# A nanobody against a MerR-type helix-turn-helix protein

The target is a bacterial protein containing a MerR-type helix-turn-helix domain. Its binding site combines a short loop, the helices on either side and a largely hydrophobic strand.

Target sequence: MKLDDLAAATGATVRQIRFLIGEGFVPPPEGGRTYARYGDAHVKAIRRFQRLKDLGFPNAAIRLLLDAREGVPVPVVEGVTLVIAPELLGSDAAVDQIVERTEARLRSALSSGAPKPRRRAAAGGAG

Starting nanobody: QWQLVESGGGLVQAGGSLRLSCTASGFTFSTYSMGWYRQTAGNEREWVALINKLGFLMYADSVKGRFTISRDNAKNTVYLQMNSLKPEDTAVYYCTARKYNSRTNRGVSYWGQGTPVTVSS

Computed backbone of the complex, before any changes:
């Protein structure tokens, strides 16, 4: 797609897209300056930046996060921190599945492995 | 009429601790990302830490493990606990409040007046 199509698909302005490419948040186009072409990777990179900005990350924080290729720590309780890939933050993608699997993994990790006597049935979870 | 008022700065010896506070008014504090920047003479402001409205935390590499950011939405206050202070932490510290909407490309960025911190050897 062309630059104007990328702007329409992401809601970003052409000026903002050029800034993001120049700063290294978005990869350069294929085909050079005169015949610039953009694809799904460019859409995803712009939307990732937008979600991180909406979550309140300044550009310096986004650069650090993306350069280190580390996930974002999200504290749950003392001693328990989730690490979430930046691509997933605020994306609405597969939220119910991720929550359900995360709950199961936490129960497994925090349990002693021994059956507890006289356990009551758990209330149904949202998921 | 928004306001950000920093306090808690001062002179401290290396290895010591300070707690900075920033009290906000004139906007809905709980919906903003709060943060701290610092600036030494002749340099650009450097990002230090953030805590967003959901409690997500990030720190600059230079302060990780020594500084802790927290917020109290009931008091409209953000804190920066600074431990194991070094002379290179000497700066004016600025509180910031940010809100950005990528759908409208509109953002707000508020800055406090700054509170000076001096760390002597």
């Amino acid at each position: 797609m062309k630059l104007d199509d990328l702007a329409a698909a992401t809601g970003a302005t052409v000026r903002q897209i050029r800034f993001l490419i120049g700063e290294g948040f978005v990869p350069p186009p294929e085909g050079g300056r005169t015949y610039a072409r953009y694809g799904d990777a460019h859409v995803k990179a712009i939307r990732r930046f937008q979600r991180l900005k909406d979550l309140g990350f300044p550009n310096a924080a986004i650069r650090l996060l993306l350069d280190a290729r580390e996930g974002v720590p999200v504290p749950v309780v003392e001693g328990v921190t989730l690490v979430i890939a930046p691509e997933l933050l605020g994306s609405d993608a597969a939220v119910d599945q991720i929550v359900e699997r995360t709950e199961a993994r936490l129960r497994s990790a925090l349990s002693s492995g021994a059956p507890k006597p006289r356990r009551r049935a758990a209330a149904g979870g949202a998921g | 009429q928004w306001q950000l008022v920093e306090s808690g700065g001062g002179l401290v010896q290396a290895g010591g601790s300070l707690r900075l506070s920033c009290t906000a008014s004139g906007f809905t504090f709980s919906t903003y990302s709060m943060g701290w920047y610092r600036q030494t003479a002749g340099n650009e402001r450097e990002w230090v830490a953030l805590i967003n409205k959901l409690g997500f935390l990030m720190y600059a590499d230079s302060v990780k493990g020594r500084f802790t950011i927290s917020r109290d939405n009931a008091k409209n206050t953000v804190y920066l606990q600074m431990n194991s202070l070094k002379p290179e932490d000497t700066a004016v510290y600025y509180c910031t409040a940010r809100k950005y909407n990528s759908r409208t490309n509109r953002g707000v960025s508020y800055w406090g007046q700054g509170t000076p911190v001096t760390v002597s050897s």

Numbering runs sequentially along each chain and follows no antibody scheme. The target loop at G56, F57 and P58 meets the nanobody's CDR1, CDR2 and framework W47. CDR2 also reaches target V72 and V74, while CDR3 faces the polar target residues Q16, Q50, K53 and D54. All structures and binding effects described here, however plausible, are computed rather than measured.

## 1. L50Q + R98Q

In the starting binder, L50 of CDR2 rests against target F57 and P58, and framework R98 grazes P58. The L50Q + R98Q variant is predicted to be a stronger binder and becomes the best design so far.

Binder Q50 keeps only the P58 contact, while Q98 brushes target G56 and P58. Removing a positive charge near target K53 may help, but neither replacement can be credited alone.

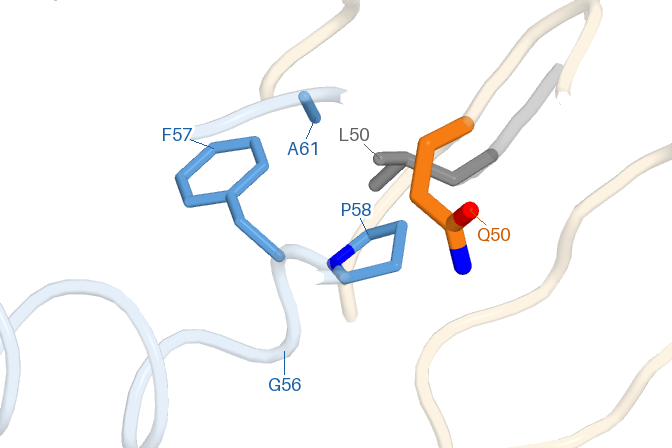
L50Q beside target G56, F57, P58 and A61, with the old side chain gray, the new one orange and target residues blue. The close-ups each come from a single predicted structure, whose polar contacts are dashed; only those that persist from model to model count as bonds in the text.

## 2. S33I + N105D

Binder S33 in CDR1 hydrogen-bonds to the backbone of target G56, and N105 in CDR3 to target Q16. After S33I + N105D, the binder is predicted to bind far more loosely, and the pair is dropped.

No reliable bound structure emerges. Isoleucine lacks serine's hydroxyl and aspartate adds a charge, so either polar contact could suffer.

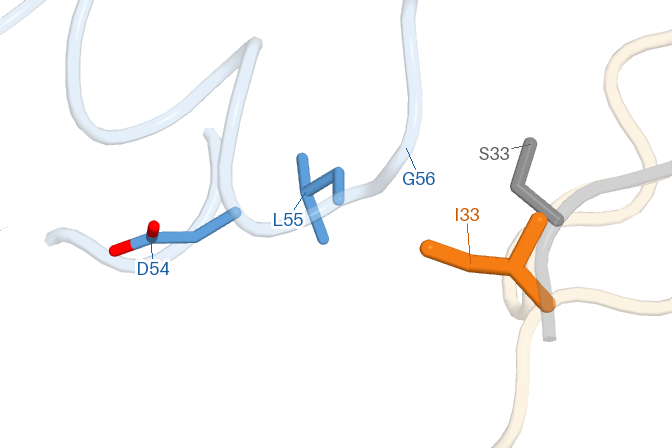
S33I beside target D54, L55 and G56.

## 3. Q50H

Binder Q50 lies against target P58. With Q50H, the binder is expected to bind much less tightly, so glutamine stays.

The variant cannot be placed with confidence. A rigid imidazole ring may fit this spot less well than a flexible amide side chain.

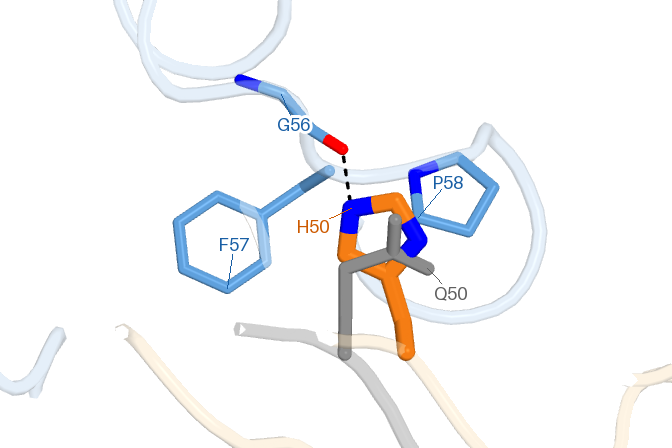
Q50H near target G56, F57 and P58.

## 4. Q50L + M58L + Q98E

Binder Q50 meets target P58, M58 in CDR2 covers target F57, A61 and L65, and Q98 skims the loop. This variant is modelled as a weaker binder than the best design so far and is set aside.

Binder L50 regains target F57, L58 adds target L64, and E98 only brushes P58. These added contacts do not explain the decline, though partly burying the glutamate's charge might.

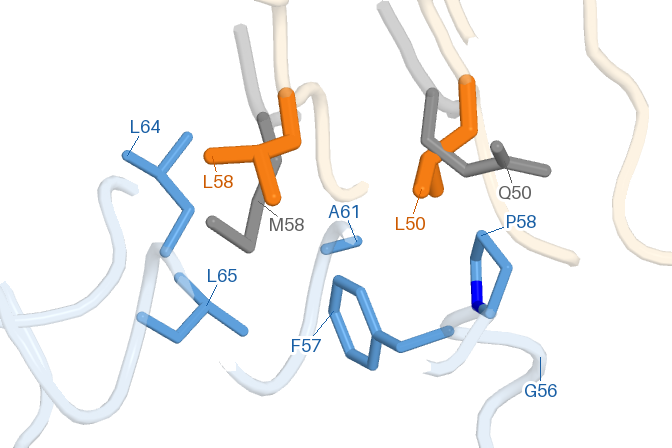
M58L and Q50L among target F57, P58, A61, L64 and L65.

## 5. G55F + Y100R

Binder G55 in CDR2 just reaches target P75, and Y100 in CDR3 leans on target K53. After G55F + Y100R, predicted binding is about as before, and neither replacement is kept.

Binder F55 settles against P75 and R100 still meets target K53, but binder N105 loses its packing against Q16. Gains and losses may cancel.

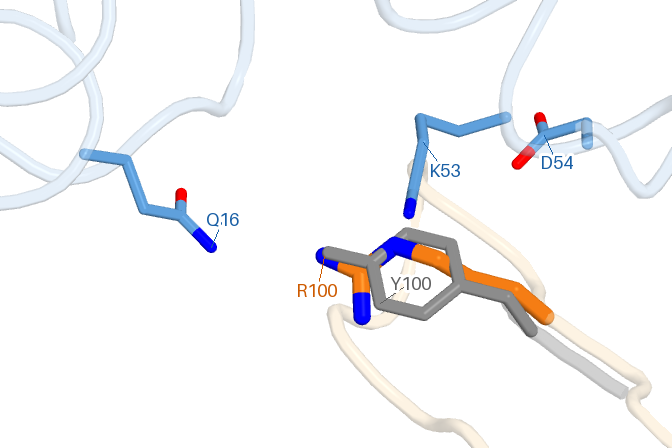
Y100R with target Q16, K53 and D54.

## 6. S33T + M58I + Y100W

This step alters binder S33 at target G56, M58 at target F57, A61 and L65, and Y100 at target K53. With all three replacements, the binder is expected to bind far less tightly, and they are discarded.

The bound arrangement is uncertain. Threonine and isoleucine branch near the backbone and tryptophan adds bulk, so crowding is possible at any of these positions.

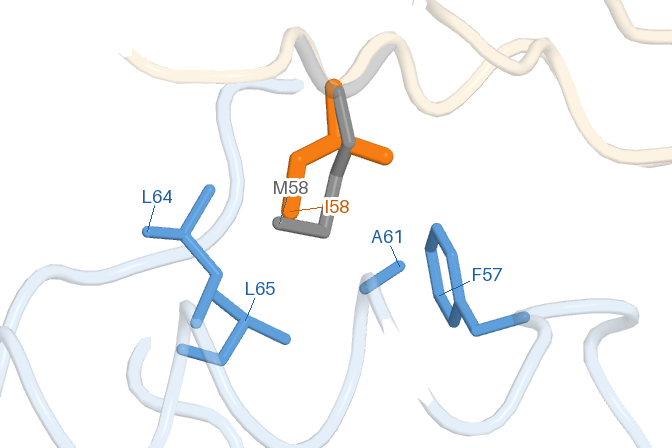
M58I, laid onto the earlier design's pose, with target F57, A61, L64 and L65.

## 7. S33E + Q50F + S102Y

Binder S33 and Q50 hold the target loop, while S102 in CDR3 touches target Q50 and hydrogen-bonds to D54 through both backbone and side chain. The variant is computed to be a much weaker binder and is not retained.

Binder E33 still touches target G56, F50 covers target F57, P58 and A61, and Y102 meets target F49, Q50 and K53. However, the hydrogen bonds to G56 and D54 vanish, as does packing by binder Y100 and N105. The added aromatic surface apparently cannot compensate.

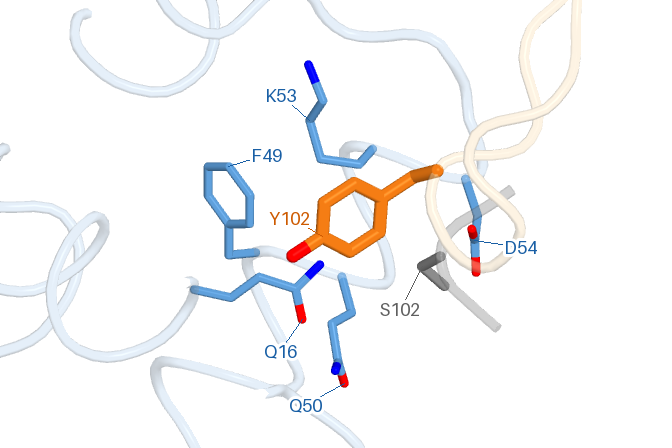
S102Y amid target Q16, F49, Q50, K53 and D54.

## 8. F56E + Y100N + S102N

Binder F56 in CDR2 occupies the hydrophobic patch around target F57, V72 and V74, while Y100 and S102 engage target K53 and D54. After these replacements, the binder is predicted to hold far more loosely, so none carries forward.

There is no dependable model of this complex. A carboxylate in the hydrophobic patch is a plausible cause, although the CDR3 changes may contribute.

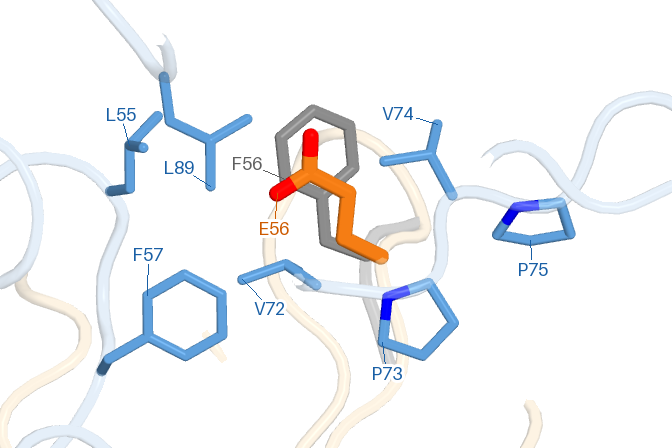
F56E, superimposed on the earlier design's pose, near target F57, V72, V74 and L89.

## 9. G55I + N105T

Binder G55 lightly touches target P75, and N105 hydrogen-bonds to target Q16. With G55I + N105T, binding is expected to be much less tight, and both are dropped.

The variant's placement is unresolved. Position 55 tolerates phenylalanine in step 5, which suggests that isoleucine's branching or a disturbed Q16 bond matters more than size alone.

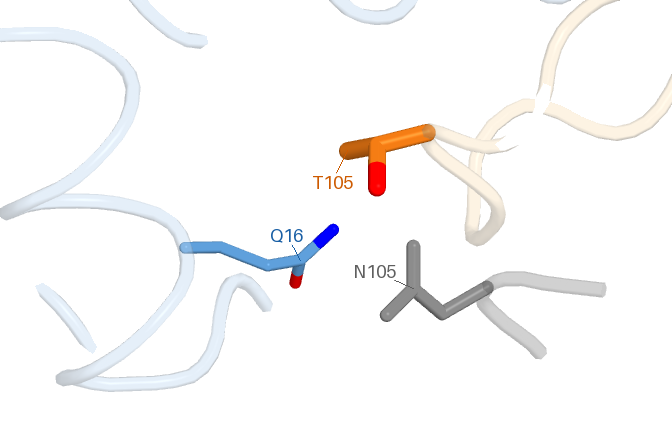
N105T, laid onto the earlier design's pose, beside target Q16.

## 10. K53M

Binder K53 in CDR2 has no consistent contact with the target. The K53M variant is predicted to be a stronger binder and becomes the best design so far.

Binder M53 now lies against target L55. Methionine keeps much of lysine's reach without its charge, which probably suits that nonpolar neighbor.

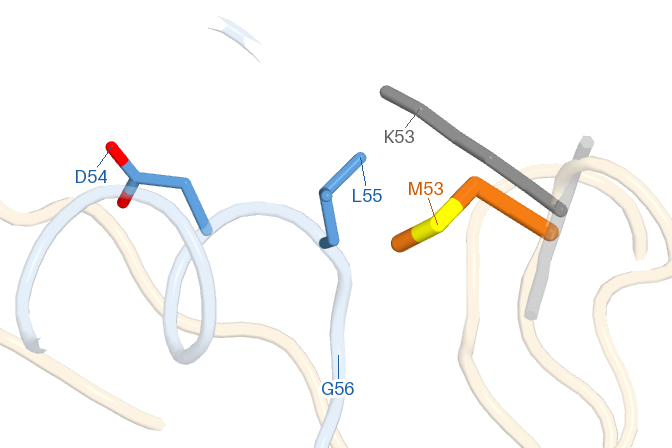
K53M next to target D54, L55 and G56.

## 11. F56V + L57F

Binder F56 contacts target F57, V72 and V74, and its neighbor L57 grazes target P73. After F56V + L57F, the binder is modelled as binding much as before, and the pair is not adopted.

Binder V56 loses V72 but keeps the other contacts, while the new phenylalanine picks up target P75. One may offset the other.

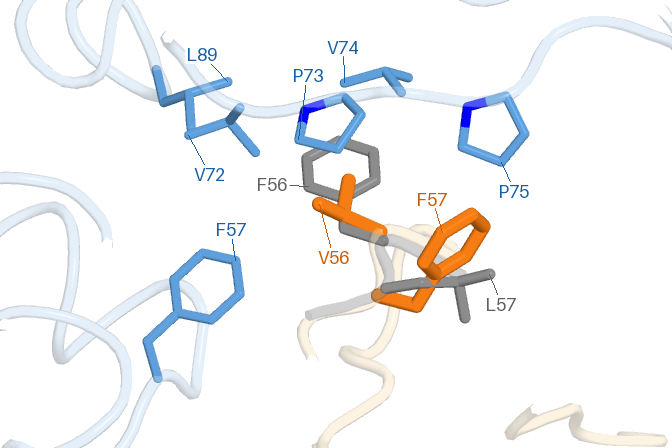
F56V and L57F facing target F57, V72, P73, V74 and P75.

## 12. S33I + L54Y

Binder S33 bonds to the target G56 backbone, and L54 in CDR2 skims target L55. With S33I + L54Y, the binder is expected to bind far less tightly, so both original residues stay.

No trustworthy complex results. The shared S33I makes the lost hydroxyl a suspect here and in step 2, though it is never tested alone.

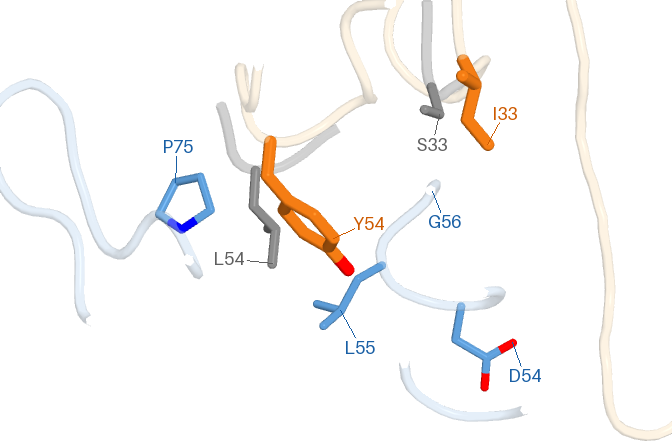
S33I and L54Y around target D54, L55, G56 and P75.

## 13. Q50L + M53K + Q98N

Binder Q50 touches target P58, M53 touches target L55, and Q98 brushes the loop and target K53. This variant is computed to be a far weaker binder than the best design so far and is discarded.

Binder L50 adds target F57, but the restored lysine only grazes target D54, and N98 makes no lasting contact. Undoing step 10 probably explains part of the loss.

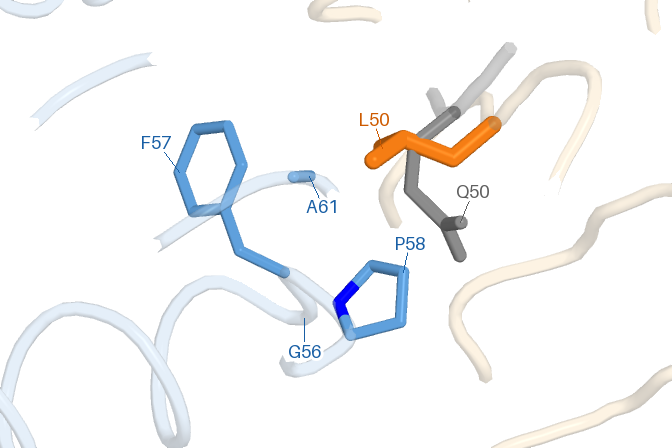
Q50L against target G56, F57, P58 and A61.

## 14. F56M + L57I + M58V

Binder F56 covers target F57, V72 and V74, L57 skims target P73, and M58 meets target F57, L64 and L65. After these replacements, the binder is predicted to bind tighter, and all three carry forward.

Binder M56 adds target L89, I57 brushes V72 and P73, and V58 gives up L64. Binder N52 also gains contact with target F57. Flexible methionine beside a smaller valine may let CDR2 settle better, but the individual contributions are unknown.

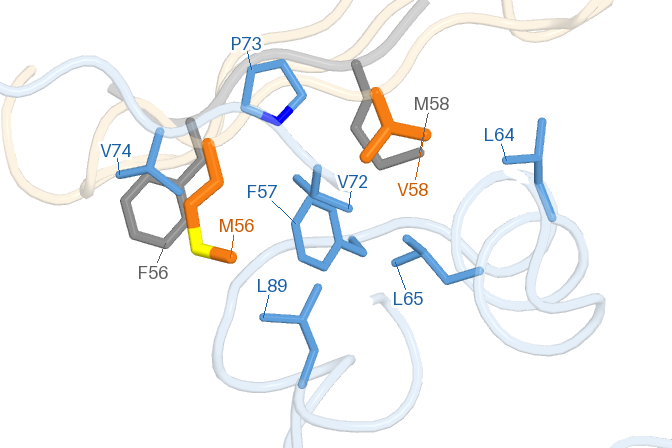
F56M and M58V with target F57, L64, L65, V72, V74 and L89.

## 15. N52Y

Binder N52 in CDR2 hydrogen-bonds to the target L55 backbone and rests on F57. With N52Y, the binder is expected to bind much less tightly, so asparagine stays.

No convincing bound structure is found. Tyrosine is probably too large to reproduce that backbone bond.

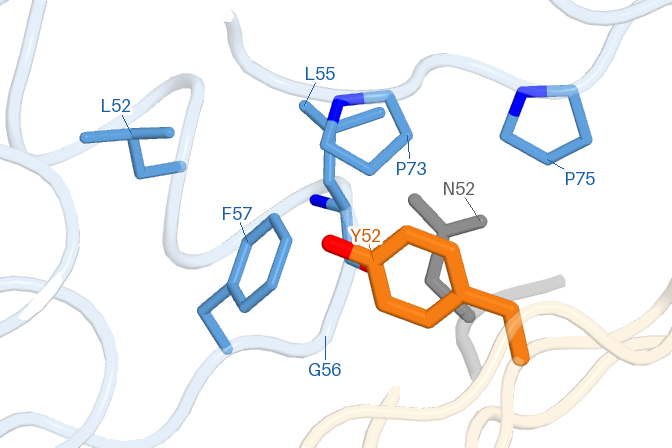
N52Y near target L52, L55, G56 and F57.

## 16. N52D

Binder N52, with the same L55 and F57 contacts, is exchanged for an acid of similar size. The N52D variant is predicted to be a far weaker binder and is not kept.

D52 still touches target F57 but loses the hydrogen bond. Binder Q50 and V58 gain packing, while M56 loses target L89 and framework K64 loses a salt bridge to target E70. Aspartate cannot donate a hydrogen bond, so steps 15 and 16 together suggest a need for a compact donor.

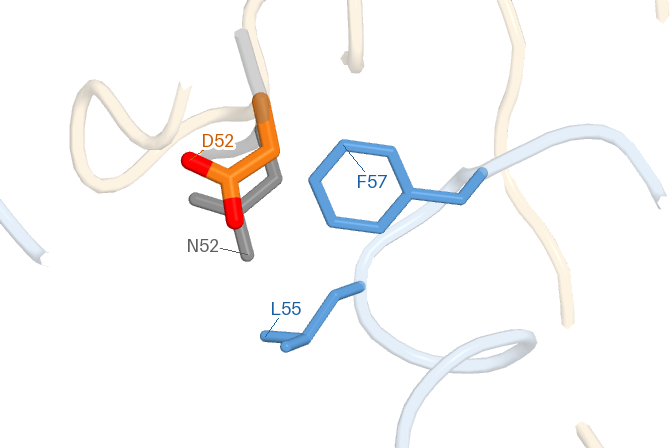
N52D beside target L55 and F57.

## The resulting design and what the target favors

The best design overall carries L50Q + K53M + F56M + L57I + M58V + R98Q and is predicted to bind far more strongly than the start, with a confidently modelled interface.

Final sequence: QWQLVESGGGLVQAGGSLRLSCTASGFTFSTYSMGWYRQTAGNEREWVAQINMLGMIVYADSVKGRFTISRDNAKNTVYLQMNSLKPEDTAVYYCTAQKYNSRTNRGVSYWGQGTPVTVSS

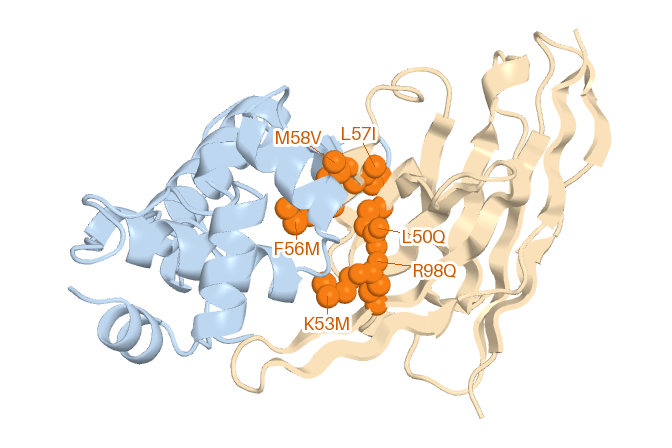
The whole final complex, with the target pale blue, the binder pale orange and side chains that differ from the start as orange spheres.

The predictions favor small polar anchors on the binder: S33 and N52 for the backbone of target G56 and L55, S102 for target D54, and N105 for target Q16. Every variant altering one fares far worse, although only N52 is tested alone.

Around these, they favor nonpolar side chains: binder M53 on target L55, M56 in the patch of target F57, V72, V74 and L89, and V58 on target F57 and L65. Binder W47, never varied, covers target P58, A60, A61 and L64, while binder Y100 meets target K53 and binder K64 pairs with target E70.

Glutamine is favored at binder positions 50 and 98, as a pair. The predictions argue against histidine at 50 and against tyrosine or aspartate at 52. Less directly, they discourage acids at 56 or 98 and any trade of an anchoring hydrogen bond for bulk.